The target was a putative bacterial nucleotidyltransferase: MNNTGLNNKYIEDINKIFAQYDQVEKVVLYGSRATGTYNERSDVDLVVFGENINRHIIIQIKNELEELNVPYLIDLIDYKTIDNENLVVHINRVGVEFYKKVTSDW

The starting binder was this nanobody, numbered straight along its chain: QVQLQESGGGLVQAGGSLRLSCAASGRLSLFWQVGWYRQAPGKEREFVATIDLEGSTIYADSVKGRFTISRDNAKNTVYLQMNSLKPEDTAVYYCAAAYPVLLGESPTDAFNYDYWGQGTQVTVSS

The two are predicted to dock like this:
Amino acid sequence: MNNTGLNNKYIEDINKIFAQYDQVEKVVLYGSRATGTYNERSDVDLVVFGENINRHIIIQIKNELEELNVPYLIDLIDYKTIDNENLVVHINRVGVEFYKKVTSDW
Amino acid sequence: QVQLQESGGGLVQAGGSLRLSCAASGRLSLFWQVGWYRQAPGKEREFVATIDLEGSTIYADSVKGRFTISRDNAKNTVYLQMNSLKPEDTAVYYCAAAYPVLLGESPTDAFNYDYWGQGTQVTVSS
């Protein structure tokens, strides 16, 4: 994870949470940490992809992320809920793969 | 759940034309990249054409100048216009869609597509 300001150990801990959810197919980092314009207080902006993700799943993941002892404020959204095309373009242009489910390559 | 369904395949004589359609059950505007692949019997699936949300297109060399991909996000449909068809174009044609195609990922690599249709048969007779 180049030039994002994120410690690999904490990335591993976050990804262990994502791996507990079969509904989560991919997670992409966007925003200032993806563009390299972050500071120490910048959010970790994550978007999750998965056809079977719903609001309940997002809330469960957020709760588990808040219980991690990591020095980051993590902001998590479901890609399917985005209705702003500019955000879709932003994610595609600057997005960095944060997590990918090993068995979901189609 | 997003589903892709191809239509418009069939039997056509060499030199003829077909237009394939791919209907998406969800919002096509969420898919950065949509494309077409094909698979002939006994061969590996191969790339045909792809188009991104901004209208940029890439074609396989074997179809350049004969095939045109387009997308209509308002109708949730992707099209493949196939002209000057050859027997070598005989295959099952698949529609594919990807949410993001991240920096460093190739839009022609099938592994980067998240959703796939069931396919439609195109048979070109001499």

All the structures and binding effects that follow were predicted by computer, and none was measured.

## Trial 1: Pro100Leu

So here was the deal with the Pro100Leu variant: it was predicted to bind the target far better than the starting design. In the binder's CDR3 loop, the proline had rested against just the target's Phe49. Leucine kept that contact and also reached the target's Tyr79, Ile91 and Asn92. Elsewhere, binder Leu30 gained a contact with target Ile82, and binder Tyr99 formed a backbone hydrogen bond to target Tyr79.

The longer side chain probably filled out a largely hydrophobic patch, and removing proline's rigid ring may have helped the loop settle. This variant became the running best.

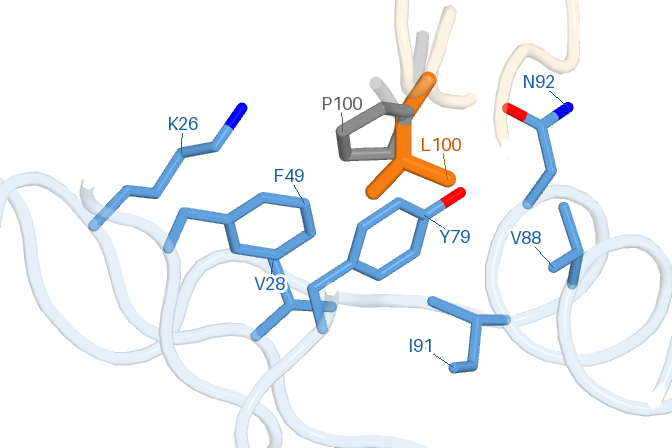
Pro100Leu, with the old side chain in gray, the new one in orange, and target residues including Phe49, Tyr79, Ile91 and Asn92 in blue. Throughout, dashed lines are the polar contacts of just the one model drawn; the description keeps to bonds found in a majority of the models.

## Trial 2: Leu100Tyr

Computed for Leu100Tyr: far weaker binding to the target than the running best. Leucine had nestled among the target's Phe49, Tyr79, Ile91 and Asn92, but with tyrosine the binder could not be placed reliably, so there were no new contacts to read. A rigid ring with a polar tip may simply have been too much for that space. Leucine stayed.

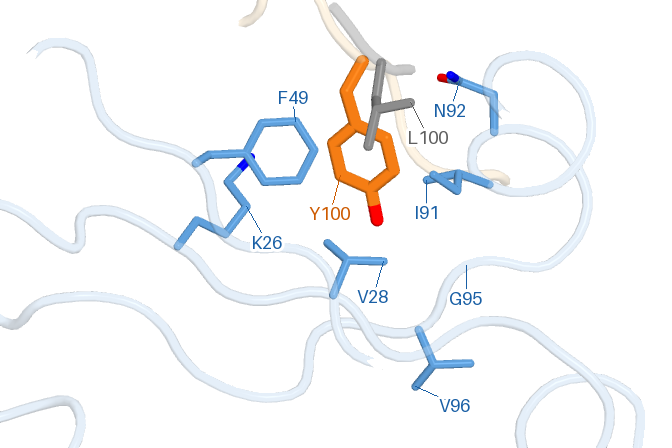
Leu100Tyr among target residues including Val28, Phe49, Ile91 and Asn92.

## Trial 3: Phe111Ser

If Phe111Ser went ahead, the prediction said, the running best would be roughly matched as a binder of the target. This position was also in CDR3, yet neither side chain made a lasting contact with the target. That was presumably why trading a large aromatic ring for a small polar group mattered so little. The edit was not kept.

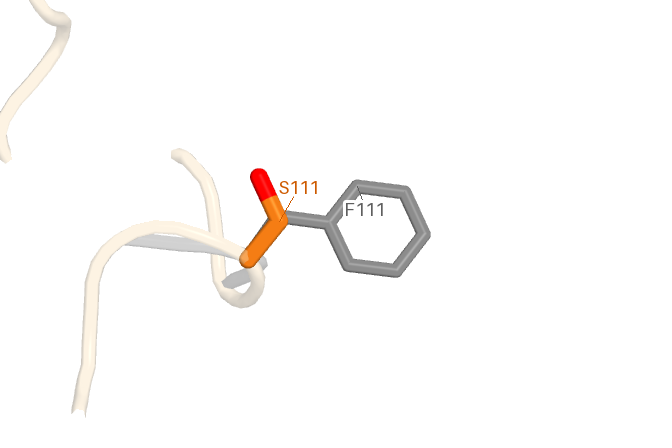
Phe111Ser, with no target residue near enough to draw.

## Trial 4: Glu54Tyr

The modelled grip of the Glu54Tyr variant on the target loosened sharply compared with the running best. The glutamate, in the binder's CDR2, had formed a salt bridge with target Arg93, while the tyrosine variant gave no trustworthy arrangement of the two proteins. The edit both removed a charge and added a bulky ring, so this result alone could not show what the bridge was worth. One possibility was that the ring did not fit. Glutamate remained.

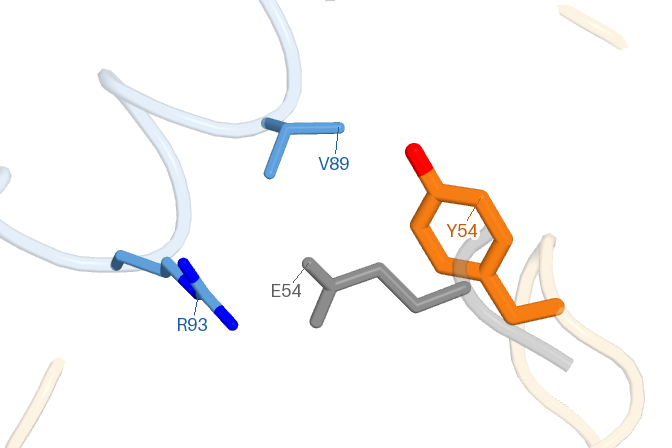
Glu54Tyr beside the target's Val89 and Arg93.

## Trial 5: Trp32Leu

Provided Trp32Leu was present, the binder's hold on the target was expected to be much looser than that of the running best. The tryptophan, in CDR1, had lain against Val89 and Asn92 on a target helix. With leucine, it was no longer clear how the binder sat. A small, branched side chain may have been a poor substitute for a flat ring against that helix, and the edit was dropped.

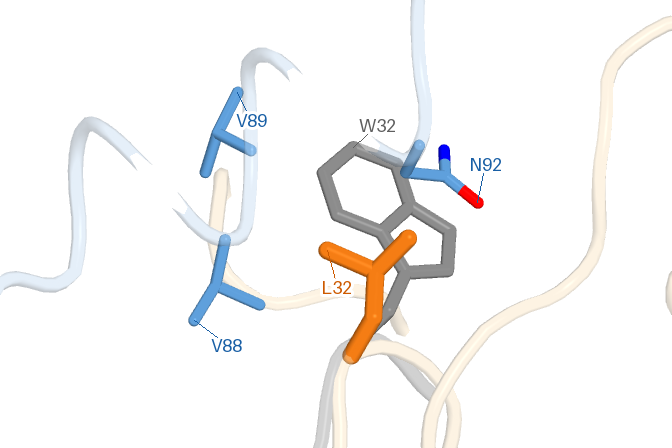
Trp32Leu with the target's Val88, Val89 and Asn92.

## Trial 6: Leu30Tyr

Here was the story with Leu30Tyr: predicted binding was far worse than for the running best. This CDR1 leucine had made a backbone hydrogen bond to target Tyr79 and tucked against the target's Tyr79, Lys80 and Ile82. The tyrosine variant yielded no dependable complex. Crowding was a plausible cause, since a residue held close by its backbone has little freedom to make room for a ring. Leucine was retained.

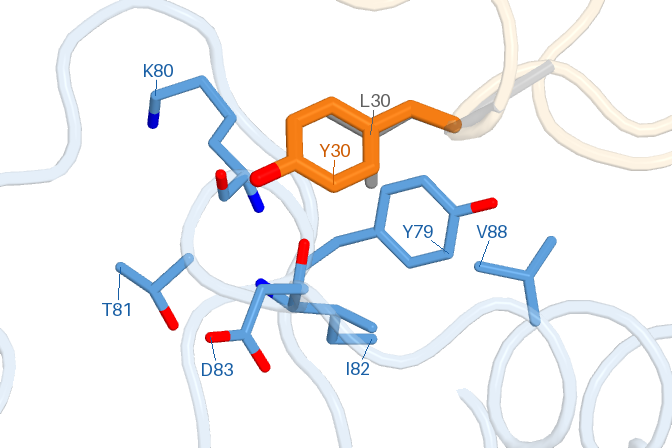
Leu30Tyr, laid onto the earlier design's pose, near target residues including Tyr79, Lys80 and Ile82.

## Trial 7: Glu54Ile

The computed result for Glu54Ile was binding essentially unaltered from the running best. The salt bridge to target Arg93 disappeared, and isoleucine only grazed target Val89. Meanwhile, binder Tyr99 picked up a hydrogen bond to target Glu51.

So the bridge appeared dispensable, although the new hydrogen bond may have offset its loss. That suggested tyrosine's trouble at this position had more to do with its size or shape than with the missing charge. The running best kept its glutamate.

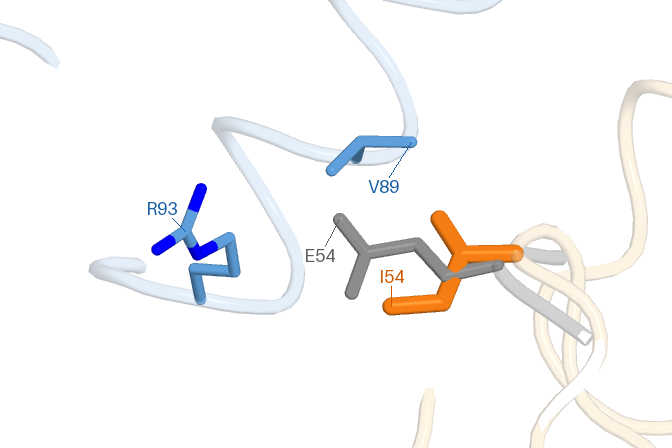
Glu54Ile beside the target's Val89 and Arg93.

## Trial 8: Leu30Trp

If Leu30Trp went ahead, the running best was predicted to remain the better binder by a wide margin. Leucine's fit against the target's Tyr79, Lys80 and Ile82 gave way to a complex too uncertain to interpret. Tryptophan and tyrosine had now fared alike here, which strengthened the inference that this spot had no room for a large aromatic group. The edit was set aside.

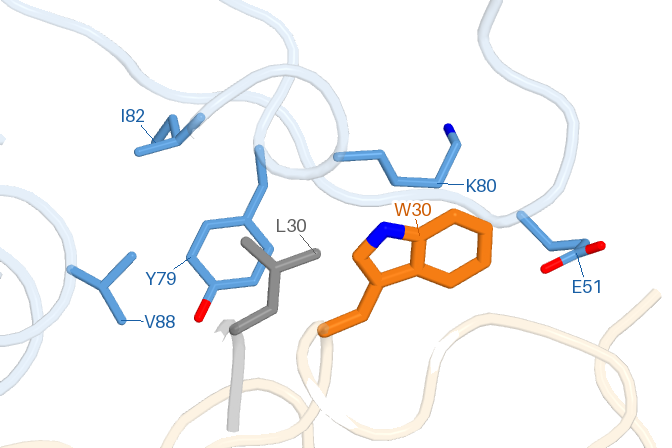
Leu30Trp with target residues including Tyr79, Lys80, Ile82 and Val88.

## Trial 9: Trp32Phe

The predicted grip of the Trp32Phe variant on the target tightened relative to the running best. Phenylalanine leaned on the same target residues as tryptophan had, Val89 and Asn92, so the contacts alone did not explain the gain. Perhaps the smaller ring sat more comfortably on the helix while keeping the flat face that leucine lacked. The running best became Pro100Leu/Trp32Phe.

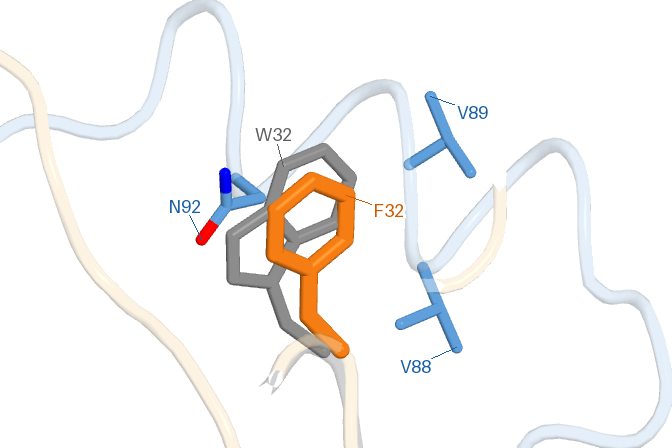
Trp32Phe with the target's Val88, Val89 and Asn92.

## Trial 10: Leu30Met

With Leu30Met present, the binder's computed hold on the target was looser than that of the running best. Methionine preserved the backbone hydrogen bond and the packing with target Tyr79, but lost touch with the target's Lys80 and Ile82. Being hydrophobic was apparently not enough: leucine's forked end seemed to cover this surface in a way that an unbranched chain did not. Leucine stayed in place.

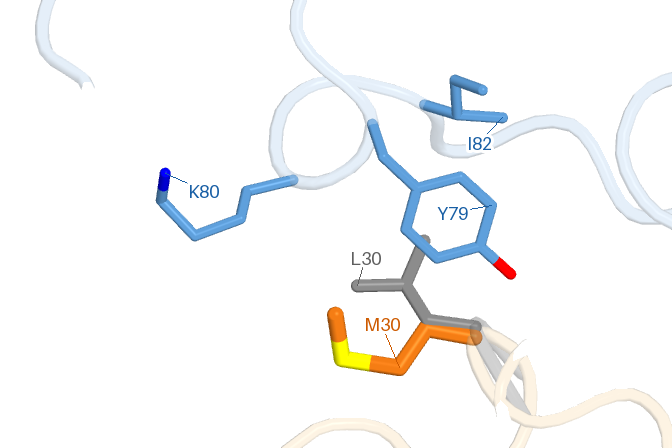
Leu30Met next to the target's Tyr79, Lys80 and Ile82.

## Trial 11: Phe32Met

So here was the deal with Phe32Met: it was modelled as binding the target worse than the running best. Methionine still met the target's Val89 and Asn92, so no lost partner accounted for the drop. A flexible chain offers less flat surface than a ring and gives up more freedom on binding, and either could have contributed. Phenylalanine was carried forward.

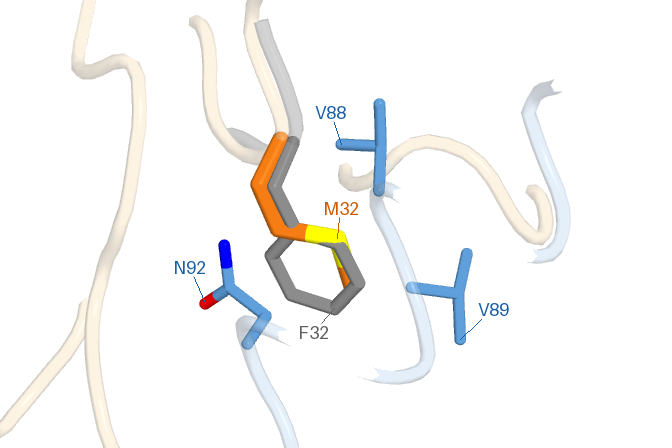
Phe32Met with the target's Val88, Val89 and Asn92.

## Trial 12: Leu103Ile

Computed for Leu103Ile: about the same binding to the target as the running best. This CDR3 leucine had only brushed target Asn92, and isoleucine made similarly faint contact with the target's Asn92 and Arg93. Moving a hydrophobic branch at the fringe of the interface probably buried little new surface. The edit was not adopted.

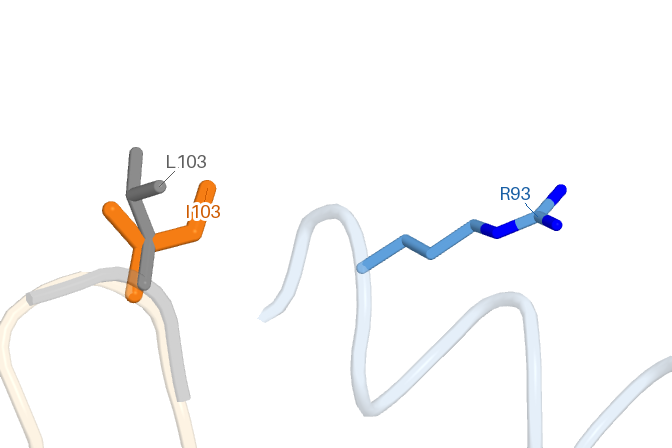
Leu103Ile near the target's Arg93.

## Trial 13: Arg27Lys

If Arg27Lys went ahead, the running best was expected to be about equalled as a binder. The arginine, in CDR1, had hydrogen-bonded to the target backbone at Lys80 and Ile82, and lysine kept only the bond to Ile82. Both side chains are long, positive hydrogen-bond donors suited to backbone carbonyls, and the bond to Lys80 seemed to add little. Arginine stayed.

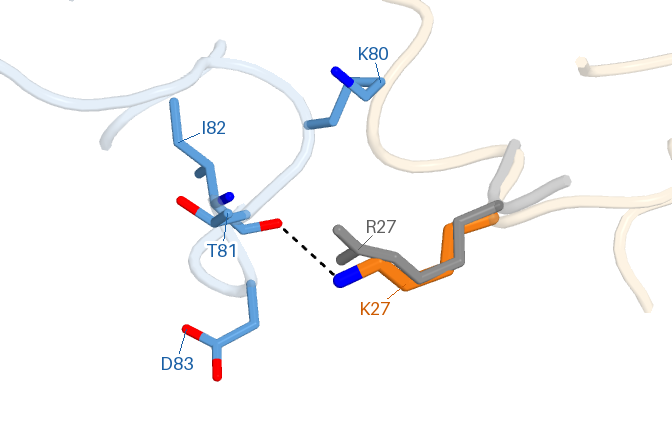
Arg27Lys alongside the target's Lys80, Thr81, Ile82 and Asp83.

## Trial 14: Leu103Lys

The grip of the Leu103Lys variant on the target was predicted to tighten beyond that of the running best. Like leucine before it, lysine merely skimmed target Asn92, and no new salt bridge appeared, so the contacts left the gain unexplained. A charged side chain may have suited this probably water-exposed edge better than leucine or isoleucine did. The running best became Pro100Leu/Trp32Phe/Leu103Lys.

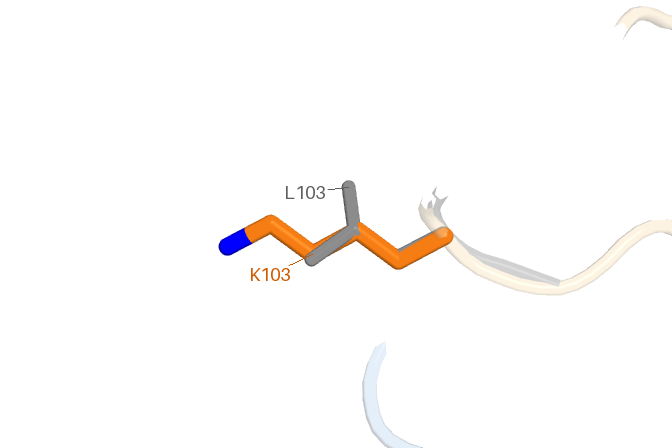
Leu103Lys, with no target residue close enough to be shown.

## Trial 15: Phe32Leu

Provided Phe32Leu was present, the binder's modelled hold on the target fell far below that of the running best. Phenylalanine had spanned the target's Val89 and Asn92, whereas leucine reached only Asn92. Binder Arg27 also lost its hydrogen bond to the backbone of target Lys80 and came to lie against target Asp83.

Leucine had now fared badly in place of both aromatic residues, which suggested that it lacked the reach or flatness to cover this stretch of helix. The edit was discarded.

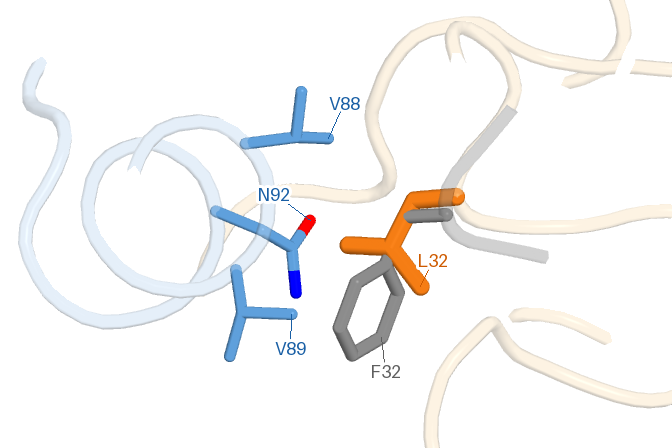
Phe32Leu with the target's Val88, Val89 and Asn92.

## Trial 16: Ser29Arg

Here was how Ser29Arg came out: it was predicted to bind the target worse than the running best. The serine, in CDR1, had sat against target Glu85. You might have expected arginine to pair with that negative charge, but it only rested against the same residue, without forming a salt bridge. The contacts gave no clear cause for the loss, though confining a long side chain with no new bond in return could have been costly. Serine was kept.

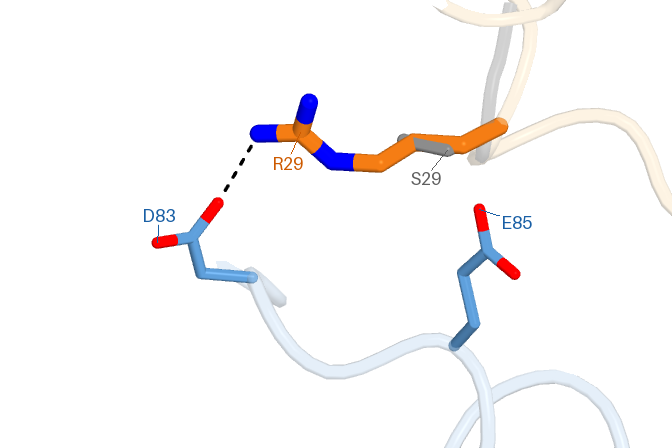
Ser29Arg near the target's Asp83 and Glu85.

## The overall best

The highest-ranked variant was Pro100Leu/Trp32Phe/Leu103Lys. It was predicted to bind far better than the starting design, and its interface was modelled with confidence.

Its sequence was: QVQLQESGGGLVQAGGSLRLSCAASGRLSLFFQVGWYRQAPGKEREFVATIDLEGSTIYADSVKGRFTISRDNAKNTVYLQMNSLKPEDTAVYYCAAAYLVLKGESPTDAFNYDYWGQGTQVTVSS

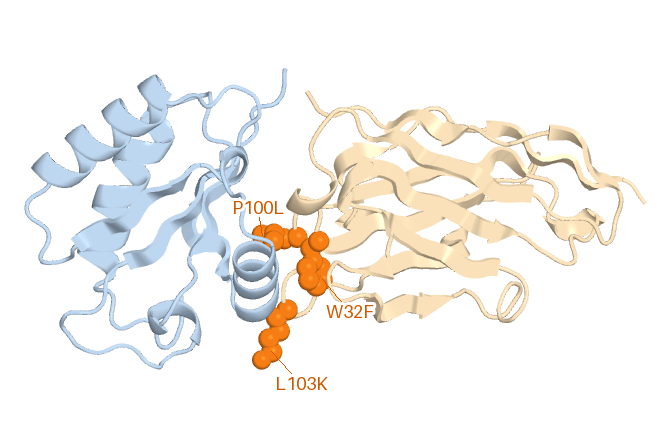
The whole final complex, with the target in pale blue, the binder in pale orange and the side chains from Pro100Leu/Trp32Phe/Leu103Lys as orange spheres.

## What this target wanted

So what did the predictions favor? First, they favored a CDR3 that covered the target's patch of Phe49, Tyr79, Ile91 and Asn92. Binder position 100 did best with a medium-sized aliphatic side chain, leucine far outranking both proline and tyrosine. On either side, binder Tyr99 and Val101 made backbone hydrogen bonds to target Tyr79 and Asn92, respectively, although neither position was varied.

Second, they favored two particular shapes in CDR1. Binder position 30 preferred leucine against the target's Tyr79, Lys80 and Ile82, with methionine worse and large aromatics far worse. Binder position 32 preferred an aromatic ring against the target's Val89 and Asn92, with phenylalanine ahead of tryptophan and methionine, and leucine far behind. The same leucine that suited one site was thus the residue to avoid just along the loop.

Around that core, the binder had more latitude. Position 27 accepted arginine or lysine for bonding to the target backbone, position 111 accepted phenylalanine or serine, and position 103 did better with lysine than with the hydrophobic residues tried. Position 54 tolerated glutamate or isoleucine but not tyrosine, and position 29 preferred serine to arginine, even beside a target glutamate. Overall, the predictions favored side chains shaped to fit each patch over added bulk or a charge placed merely near its opposite.